A histidine, the residue that carries a phosphoryl group in HPr proteins, lies at the edge of this binding site. The target is an HPr family phosphocarrier protein from Lentisphaerota, and the binder is an antibody Fv.

Target sequence: MVAKKVVIKNRAGIHCRPSSAIMAEVDKFPDVSFELRAESGTASMHSILELLALGLQQGDEATLQATGKNEAEAIEIIAAAFEREYDFPPQN

Starting binder: VH: DVQLQESGPGLVKPSQSLSLTCTVTGYSLTSNIVLNWIRQFPGNKLEWMGYINFRGSTSYNPSLKSRISITRDTSKNQFFLQLNSVTTEDTATYYCAITKSGSYYWGQGTLVTVSA VL: DIVLTQSPTIMSVSPGEKVTLTCSASSSINRNSLYWYQQKPGSSPKVWIYSTSNRESGVPARFSGSGSGTSYSLTISSMEAEDAASYFCLQEGSLPLTFGGGTKLELK

In silico complex, binder last:
């Protein structure tokens, strides 16, 4: 198990569209499970509802945890996905 | 302990609107939660209808998008489902369910029959 | 939408028999996003197996789950009377959330 801090960069936060995009990256690592811990709670990265329940906004910090085969490589890729901009142009 | 209770009319006429209330106890609506409406048809098929989160943001099943509205009243710890232009195919048991931090809490369900 | 197919709709099983319930997905899903629910008559569904293979608290050890990609299963090593219920698979990896049609497991 490895852990890495992330800071949310997307200006509209982690709403449905960024959540779906991040989870698509997570799905590229079928042998790795991911969990996200934030001030608001913890979420499995494999449930879109749990991720949305965290209500992450721009500037929020969270701790990403990865457990599995090649976890060290996987966590770096998923951490980068959390810190990416998605709302350009804005989603409706 | 978190508890959910669905309430509303058990009988609705075709072409009218179905309106249900979910009352939550043991948890504040200002907490980081996602409230879902899920229905179960005769014959047991389950359909996720949509959610509302603690910020009031919603997402709906595309099959229901033009007919569904999910709202809330945080002062009463209540969530509301409105489904417009119902038909007999909307006869189902309606559940509210809360997702929080890996835990799932379901109400008891309420049967709504759509019949002339 | 990801369609989850469970077949047969009804299965009758004698006590002590091994039971295997199946759930097929229309496209590949992450195994960590696949859940099983148990529902008894008159009750709401409840999570039984999460992330394909993990038993929820209080679930007997005779239940196990497996699968990946488009093919998932729930196994009961030895059927008991209390296991008679409807079982649904659910995917939580994408919206809309979708459930399988369910299998009603009956005691013969």
């Amino acid at each position: 198990m490895v852990a890495k801090k992330v800071v949310i960069k997307n200006r509209a936060g982690i709403h449905c569209r960024p959540s779906s995009a991040i989870m698509a990256e997570v799905d590229k690592f079928p042998d790795v499970s991911f969990e996200l811990r934030a001030e608001s709670g913890t979420a499995s990265m494999h449930s879109i509802l749990e991720l949305l329940a965290l209500g992450l906004q721009q500037g929020d910090e969270a701790t990403l945890q990865a457990t599995g085969k090649n976890e060290a490589e996987a966590i770096e890729i998923i951490a980068a996905a959390f810190e990416r901009e998605y709302d350009f142009p804005p989603q409706n | 302990d978190v508890q959910l209770q669905e309430s509303g009319p058990g009988l609705v006429k075709p072409s009218q609107s179905l309106s249900l209330t979910c009352t939550v106890t043991g948890y504040s609506l200002t907490s980081n939660i996602v409230l879902n409406w899920i229905r179960q048809f005769p014959g047991n098929k389950l359909e996720w209808m949509g959610y509302i989160n603690f910020r009031g943001s919603t997402s709906y099943n595309p099959s229901l998008k033009s007919r569904i509205s999910i709202t809330r009243d945080t002062s009463k710890n209540q969530f509301f489902l409105q489904l417009n232009s119902v038909t007999t195919e909307d006869t189902a048991t309606y559940y509210c369910a809360i997702t929080k931090s890996g835990s799932y809490y379901w109400g008891q369900g309420t049967l709504v029959t759509v019949s002339a | 939408d990801i369609v989850l197919t469970q077949s047969p709709t009804i299965m009758s099983v004698s006590p002590g028999e091994k039971v295997t319930l199946t759930c097929s997905a229309s496209s590949s899903i992450n195994r960590n996003s696949l859940y099983w629910y148990q529902q008894k008559p008159g009750s709401s569904p409840k999570v039984w197996i999460y992330s394909t293979s993990n038993r929820e608290s209080g679930v007997p050890a005779r239940f196990s789950g497996s699968g990946s990609g488009t093919s998932y299963s729930l196994t009961i090593s030895s059927m008991e009377a209390e296991d008679a219920a409807s079982y649904f698979c659910l995917q939580e990896g994408s919206l809309p959330l979708t459930f399988g049609g369910g299998t009603k497991l009956e005691l013969k």

Every structure and outcome here comes from a model's prediction, not from an experiment. Numbering is sequential along each chain. Binder residues are marked VH or VL, and unmarked residues are the target's. Each mutant is built on, and compared with, the best design so far, called the working design.

## Mutant 1

What does VH S101G do in CDR-H3?

Prediction: Predicted affinity stays about the same. Serine only grazes G41, T42 and E50, and glycine is similarly peripheral. Hydrogen bonds are both gained and lost elsewhere. The starting binder remains the working design.

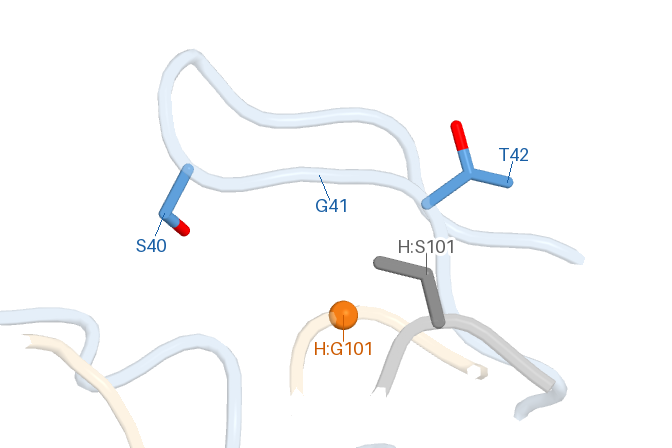
VH S101G near S40, G41 and T42, with the old side chain gray, the new orange and target residues blue. In every panel, a dashed line is a polar contact in that particular model; the description keeps to bonds found in a majority of the models.

## Mutant 2

How do VL N32H and VL E92T fare together?

Prediction: They are predicted to leave binding much as it is, and are not kept. The histidine adds contacts with P30 and target S33, while threonine hydrogen-bonds to the H46 backbone instead of S47. Lost packing between VH T99 and L49 may offset any gain.

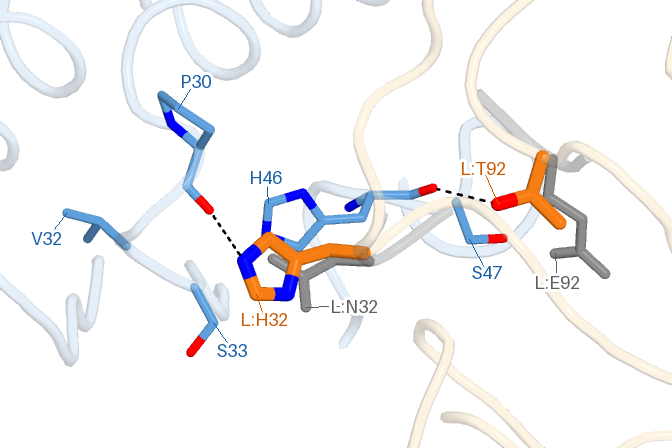
VL N32H and VL E92T beside target P30, S33, H46 and S47.

## Mutant 3

What follows from VH N32P in CDR-H1?

Prediction: This replacement is predicted to strengthen binding, and it enters the working design. Proline gives up asparagine's hydrogen bond to S40 but still rests against that residue. The contacts do not explain the gain; the ring may stiffen the loop in a useful shape.

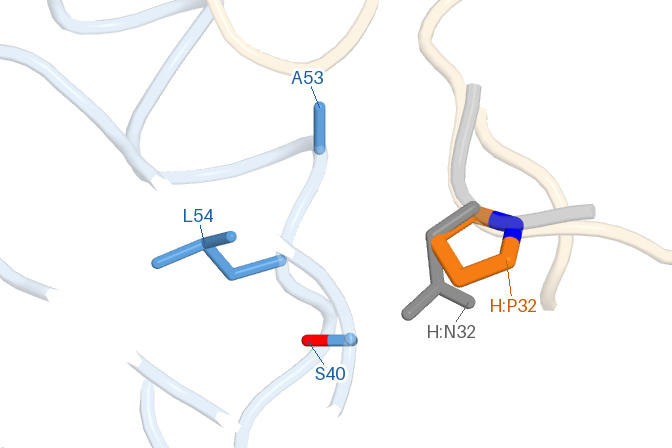
VH N32P beside S40, A53 and L54.

## Mutant 4

What happens with VH G102S, VL N30F and VL N32P?

Prediction: The mutant is predicted to bind far worse and is dropped. No reliable bound structure emerges. Phenylalanine cannot reproduce the hydrogen bond from VL N30 to D27, and proline may distort CDR-L1 beside H46, but no single replacement can be blamed.

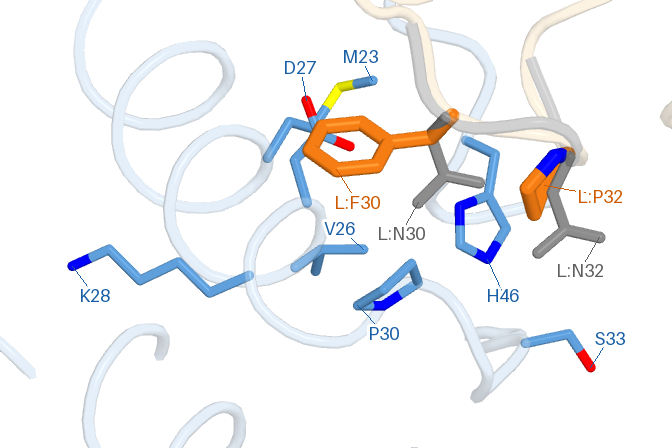
VL N30F and VL N32P, overlaid on the earlier pose, near D27, P30 and H46.

## Mutant 5

Does VL E92S in CDR-L3 change anything?

Prediction: Predicted affinity hardly moves, so glutamate stays. Like threonine earlier, serine hydrogen-bonds to the H46 backbone while preserving the packing against S47 and the backbone bond to I48. These preserved contacts may matter more than charge.

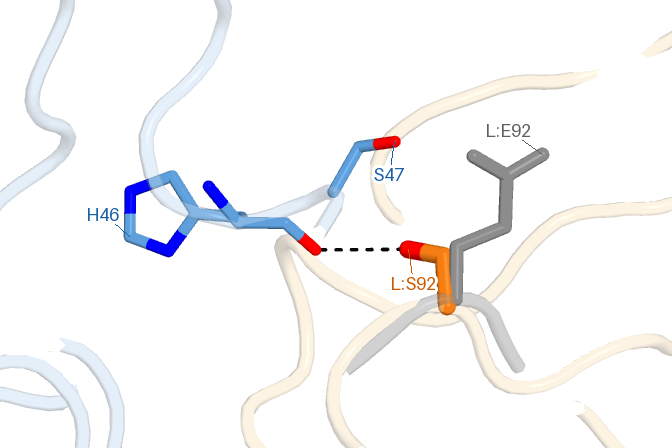
VL E92S beside H46 and S47.

## Mutant 6

How do VH V34A, VL S33R and VL Y35S affect the complex?

Prediction: They are predicted to destabilize it greatly and are discarded. Arginine forms a salt bridge with D27, but serine's bond to the H46 backbone disappears, and alanine no longer reaches L52. The binder shifts, and VH T99 and VH Y104 lose hold of E50, which probably helps outweigh the new contacts.

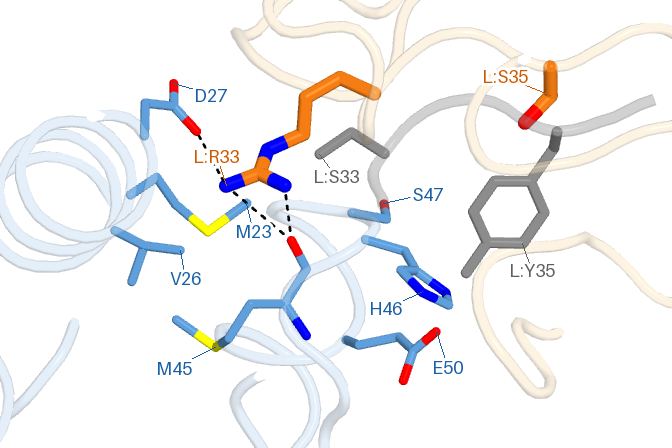
VL S33R and VL Y35S among M23, D27, H46 and E50.

## Mutant 7

What comes of VH I33T, VL L95S and VL L97N?

Prediction: Predicted affinity decreases sharply, and the working design stands. The two CDR-L3 leucines lie against I48 and L49, whereas their polar successors make little or no contact. Uncovering this hydrophobic patch is the likely cost, since VH position 33 only brushes A53 either way.

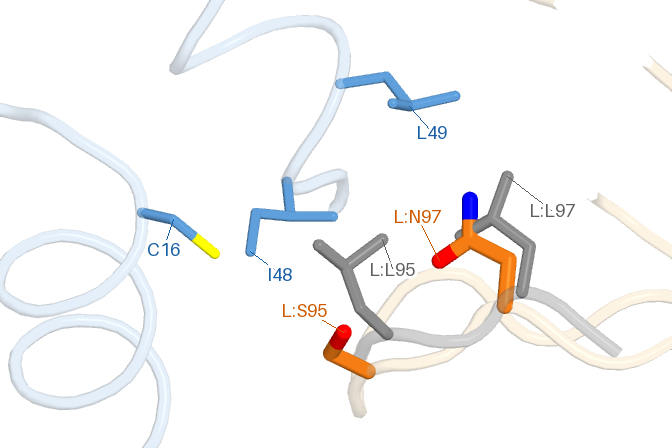
VL L95S and VL L97N facing C16, I48 and L49.

## Mutant 8

What is the effect of VH T99D, VH G102E and VL N32S?

Prediction: The set is predicted to weaken binding greatly and is not kept. Threonine's packing against L49 and E50 gives way to an aspartate close to E50, where like charges probably repel. VH Y104 also loses E50. The new glutamate finds no steady partner, while serine maintains contact with H46.

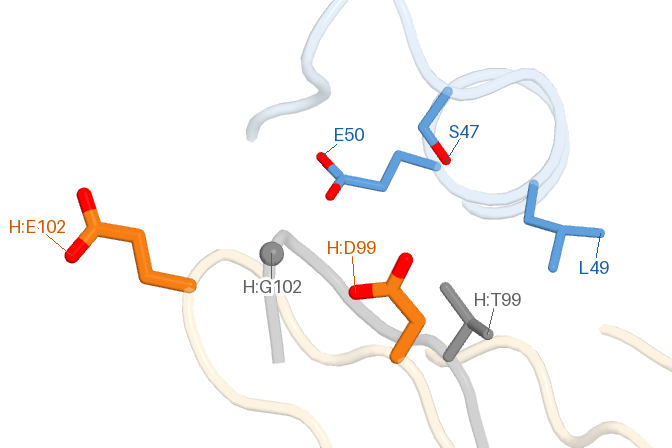
VH T99D and VH G102E near S47, L49 and E50.

## Mutant 9

How does the binder respond to VH Y51Q and VL G93N?

Prediction: It is predicted to bind much worse, with no dependable pose, so both are dropped. Glutamine may cover L49 and L52 less well than the aromatic ring, and asparagine may crowd the spot where glycine skims M23 and H46.

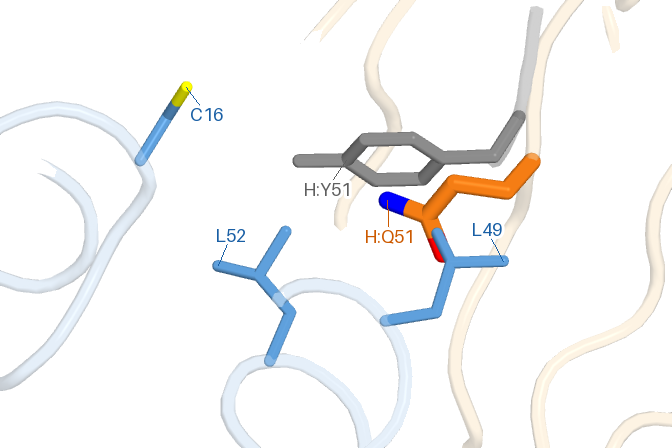
VH Y51Q beside C16, L49 and L52.

## Mutant 10

What do VL S33E and VL S94G do?

Prediction: The pair is predicted to destabilize the complex severely and is rejected. Glutamate loses serine's bond to the H46 backbone, and glycine gives up a faint contact with I48. The binder moves, and CDR-H3 contacts with E50 break. As with arginine, a long side chain may not fit beside H46.

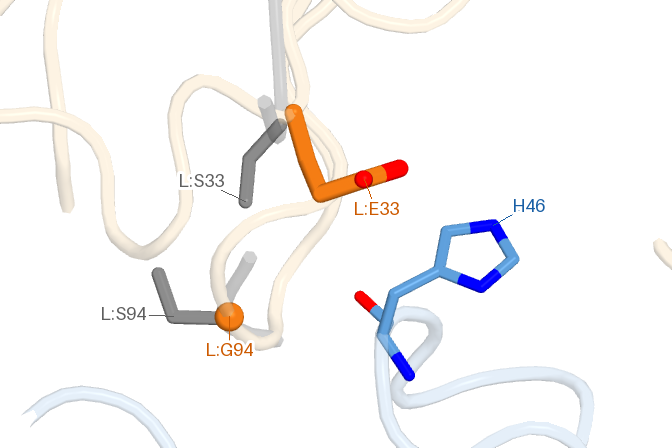
VL S33E and VL S94G with H46, the old binder overlaid on the new pose.

## Mutant 11

What about VL Y35T alone?

Prediction: Modelled binding is essentially unchanged, and tyrosine stays. In this working design the ring only grazes S47 and E50, so little seems lost when threonine falls short of them.

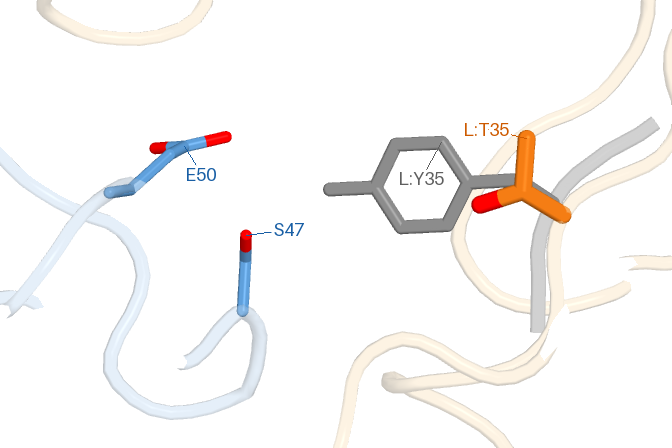
VL Y35T near S47 and E50.

## Mutant 12

Where do VH R55S and VH T99V lead?

Prediction: Predicted affinity increases, and both are carried forward. Valine swaps threonine's hydroxyl for a methyl, keeping L49 and E50 and adding A53. Serine abandons arginine's hydrogen bonds to G55 and Q57, yet VH P32 now meets L54 and G55, and VH N36 meets L49. Better packing plausibly explains the gain, though neither replacement is tested alone.

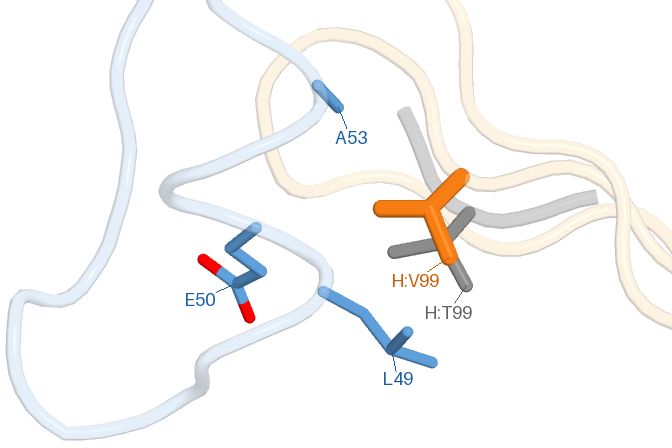
VH T99V beside L49, E50 and A53.

## Mutant 13

How do VL N30Q and VL E92H compare with the working design?

Prediction: They are predicted to weaken binding and are left behind. Glutamine touches D27 without asparagine's hydrogen bond, and VH N36 slips off L49. Histidine preserves glutamate's bonds to S47 and I48, so the missing D27 bond is the likelier cause.

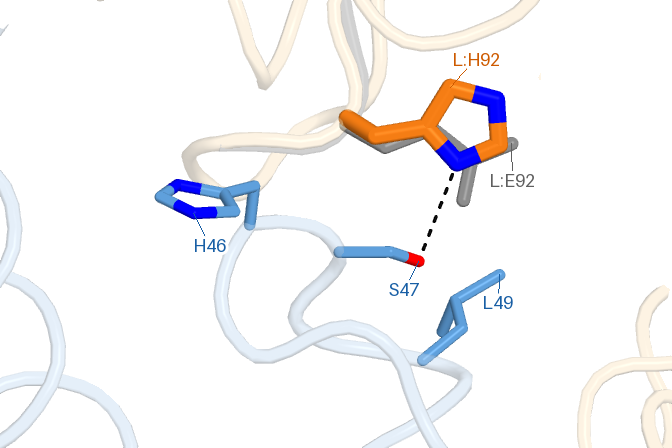
VL E92H near H46, S47 and L49.

## Mutant 14

What results from VH F54S with VL S33V?

Prediction: Predicted affinity decreases steeply, and neither is kept. With no trustworthy pose, the reasons are tentative: valine lacks a hydroxyl to offer the H46 backbone, and serine removes the ring that covers G55.

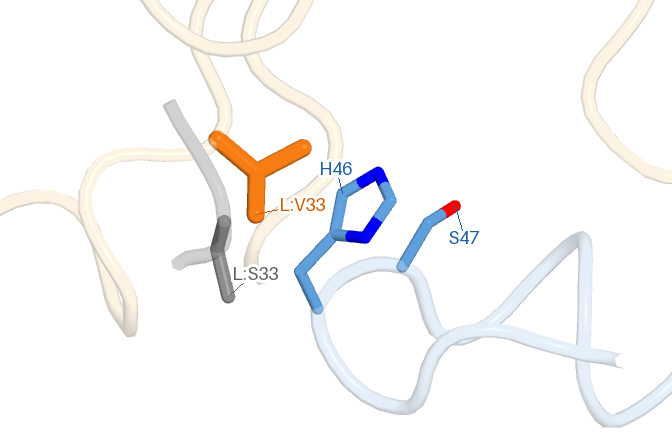
VL S33V beside H46 and S47.

## Mutant 15

How do VL N32D, VL S33N and VL G93S fare?

Prediction: This mutant is predicted to bind far worse and is set aside. Its placement on the target is uncertain. All three original residues border H46, so extra charge and bulk may disturb a close fit.

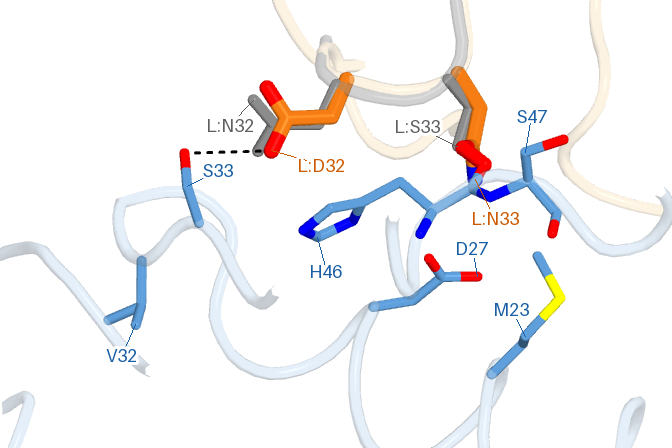
VL N32D and VL S33N near target D27, S33 and H46.

## Mutant 16

What changes with VH N36I, VH F54Y and VL Y35Q?

Prediction: Predicted affinity is about level, so the working design stands. Isoleucine keeps the L49 contact, and the new tyrosine adds hydrogen bonds to the G55 backbone and Q57. Losses may cancel that gain: E50 loses its bonds from VL Y35 and VH Y104, and VH P32 leaves L54 and G55.

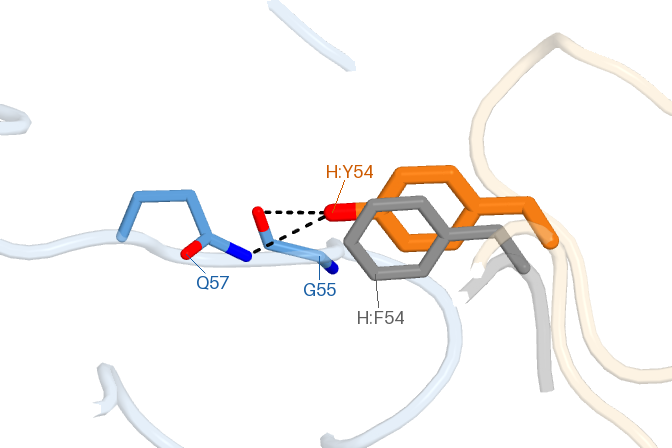
VH F54Y beside G55 and Q57.

## Mutant 17

What does VL N30R do in CDR-L1?

Prediction: On its own, it is predicted to weaken binding greatly, and asparagine stays. Arginine could in principle pair with D27, but no credible pose appears. The short asparagine probably has a hydrogen-bonding geometry that larger side chains cannot match.

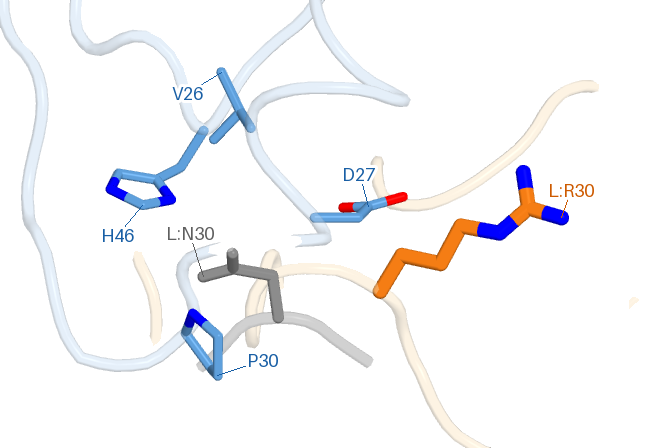
VL N30R near V26, D27, P30 and H46.

## Mutant 18

What happens with VH S57D, VH K100I and VH G102A?

Prediction: Together they are predicted to stabilize the complex, and all are kept. Alanine retains glycine's backbone bond to T42, and neighbouring VH S101 settles against G41, although VH P32 loses G55. Aspartate only brushes H15, and isoleucine, like lysine, makes no steady contact. These small changes leave the cause unclear; CDR-H3 may be better shaped.

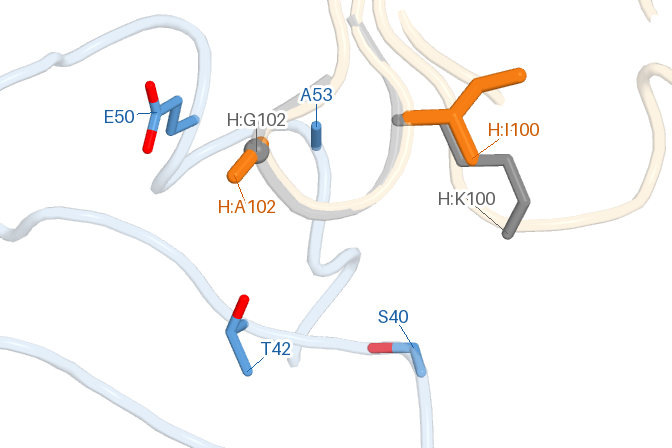
VH G102A and VH K100I with S40, T42, E50 and A53.

## What the target wants

The best design is mutant 18, which carries VH N32P, VH R55S, VH S57D, VH T99V, VH K100I and VH G102A. It is predicted to bind far better than the start.

Final binder: VH: DVQLQESGPGLVKPSQSLSLTCTVTGYSLTSPIVLNWIRQFPGNKLEWMGYINFSGDTSYNPSLKSRISITRDTSKNQFFLQLNSVTTEDTATYYCAIVISASYYWGQGTLVTVSA VL: DIVLTQSPTIMSVSPGEKVTLTCSASSSINRNSLYWYQQKPGSSPKVWIYSTSNRESGVPARFSGSGSGTSYSLTISSMEAEDAASYFCLQEGSLPLTFGGGTKLELK

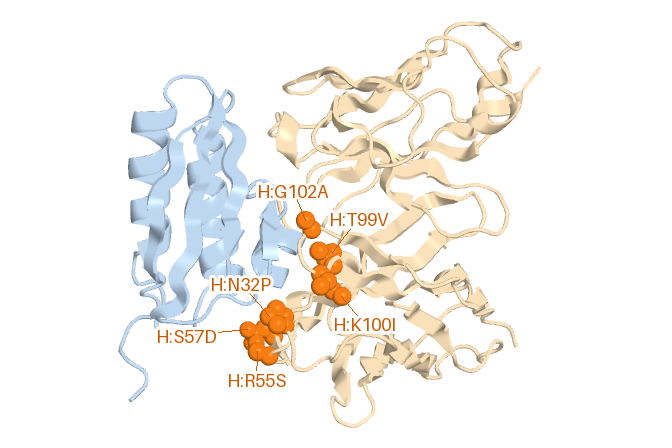
The final complex, with the target pale blue, the binder pale orange and side chains that differ from the start as orange spheres.

The predictions favor nonpolar or aromatic cover for I48, L49, L52 and A53, supplied by VL L95, VL L97, VH V34, VH Y51 and VH V99. Alongside it, they favor proline at VH 32 against S40, and a CDR-H3 backbone that pairs with T42.

At the polar rim, they favor short hydrogen-bonding side chains: VL N30 for D27 and VL S33 for the H46 backbone, although that serine is never replaced alone. VH Y104 bonds to S47 and E50. VL 35 and VL 92 also contact this area but tolerate smaller polar residues.

The predictions argue against polar replacements over the hydrophobic patch, an acid at VH 99 beside E50, and larger residues at VL 30 or VL 33, even when a salt bridge looks available.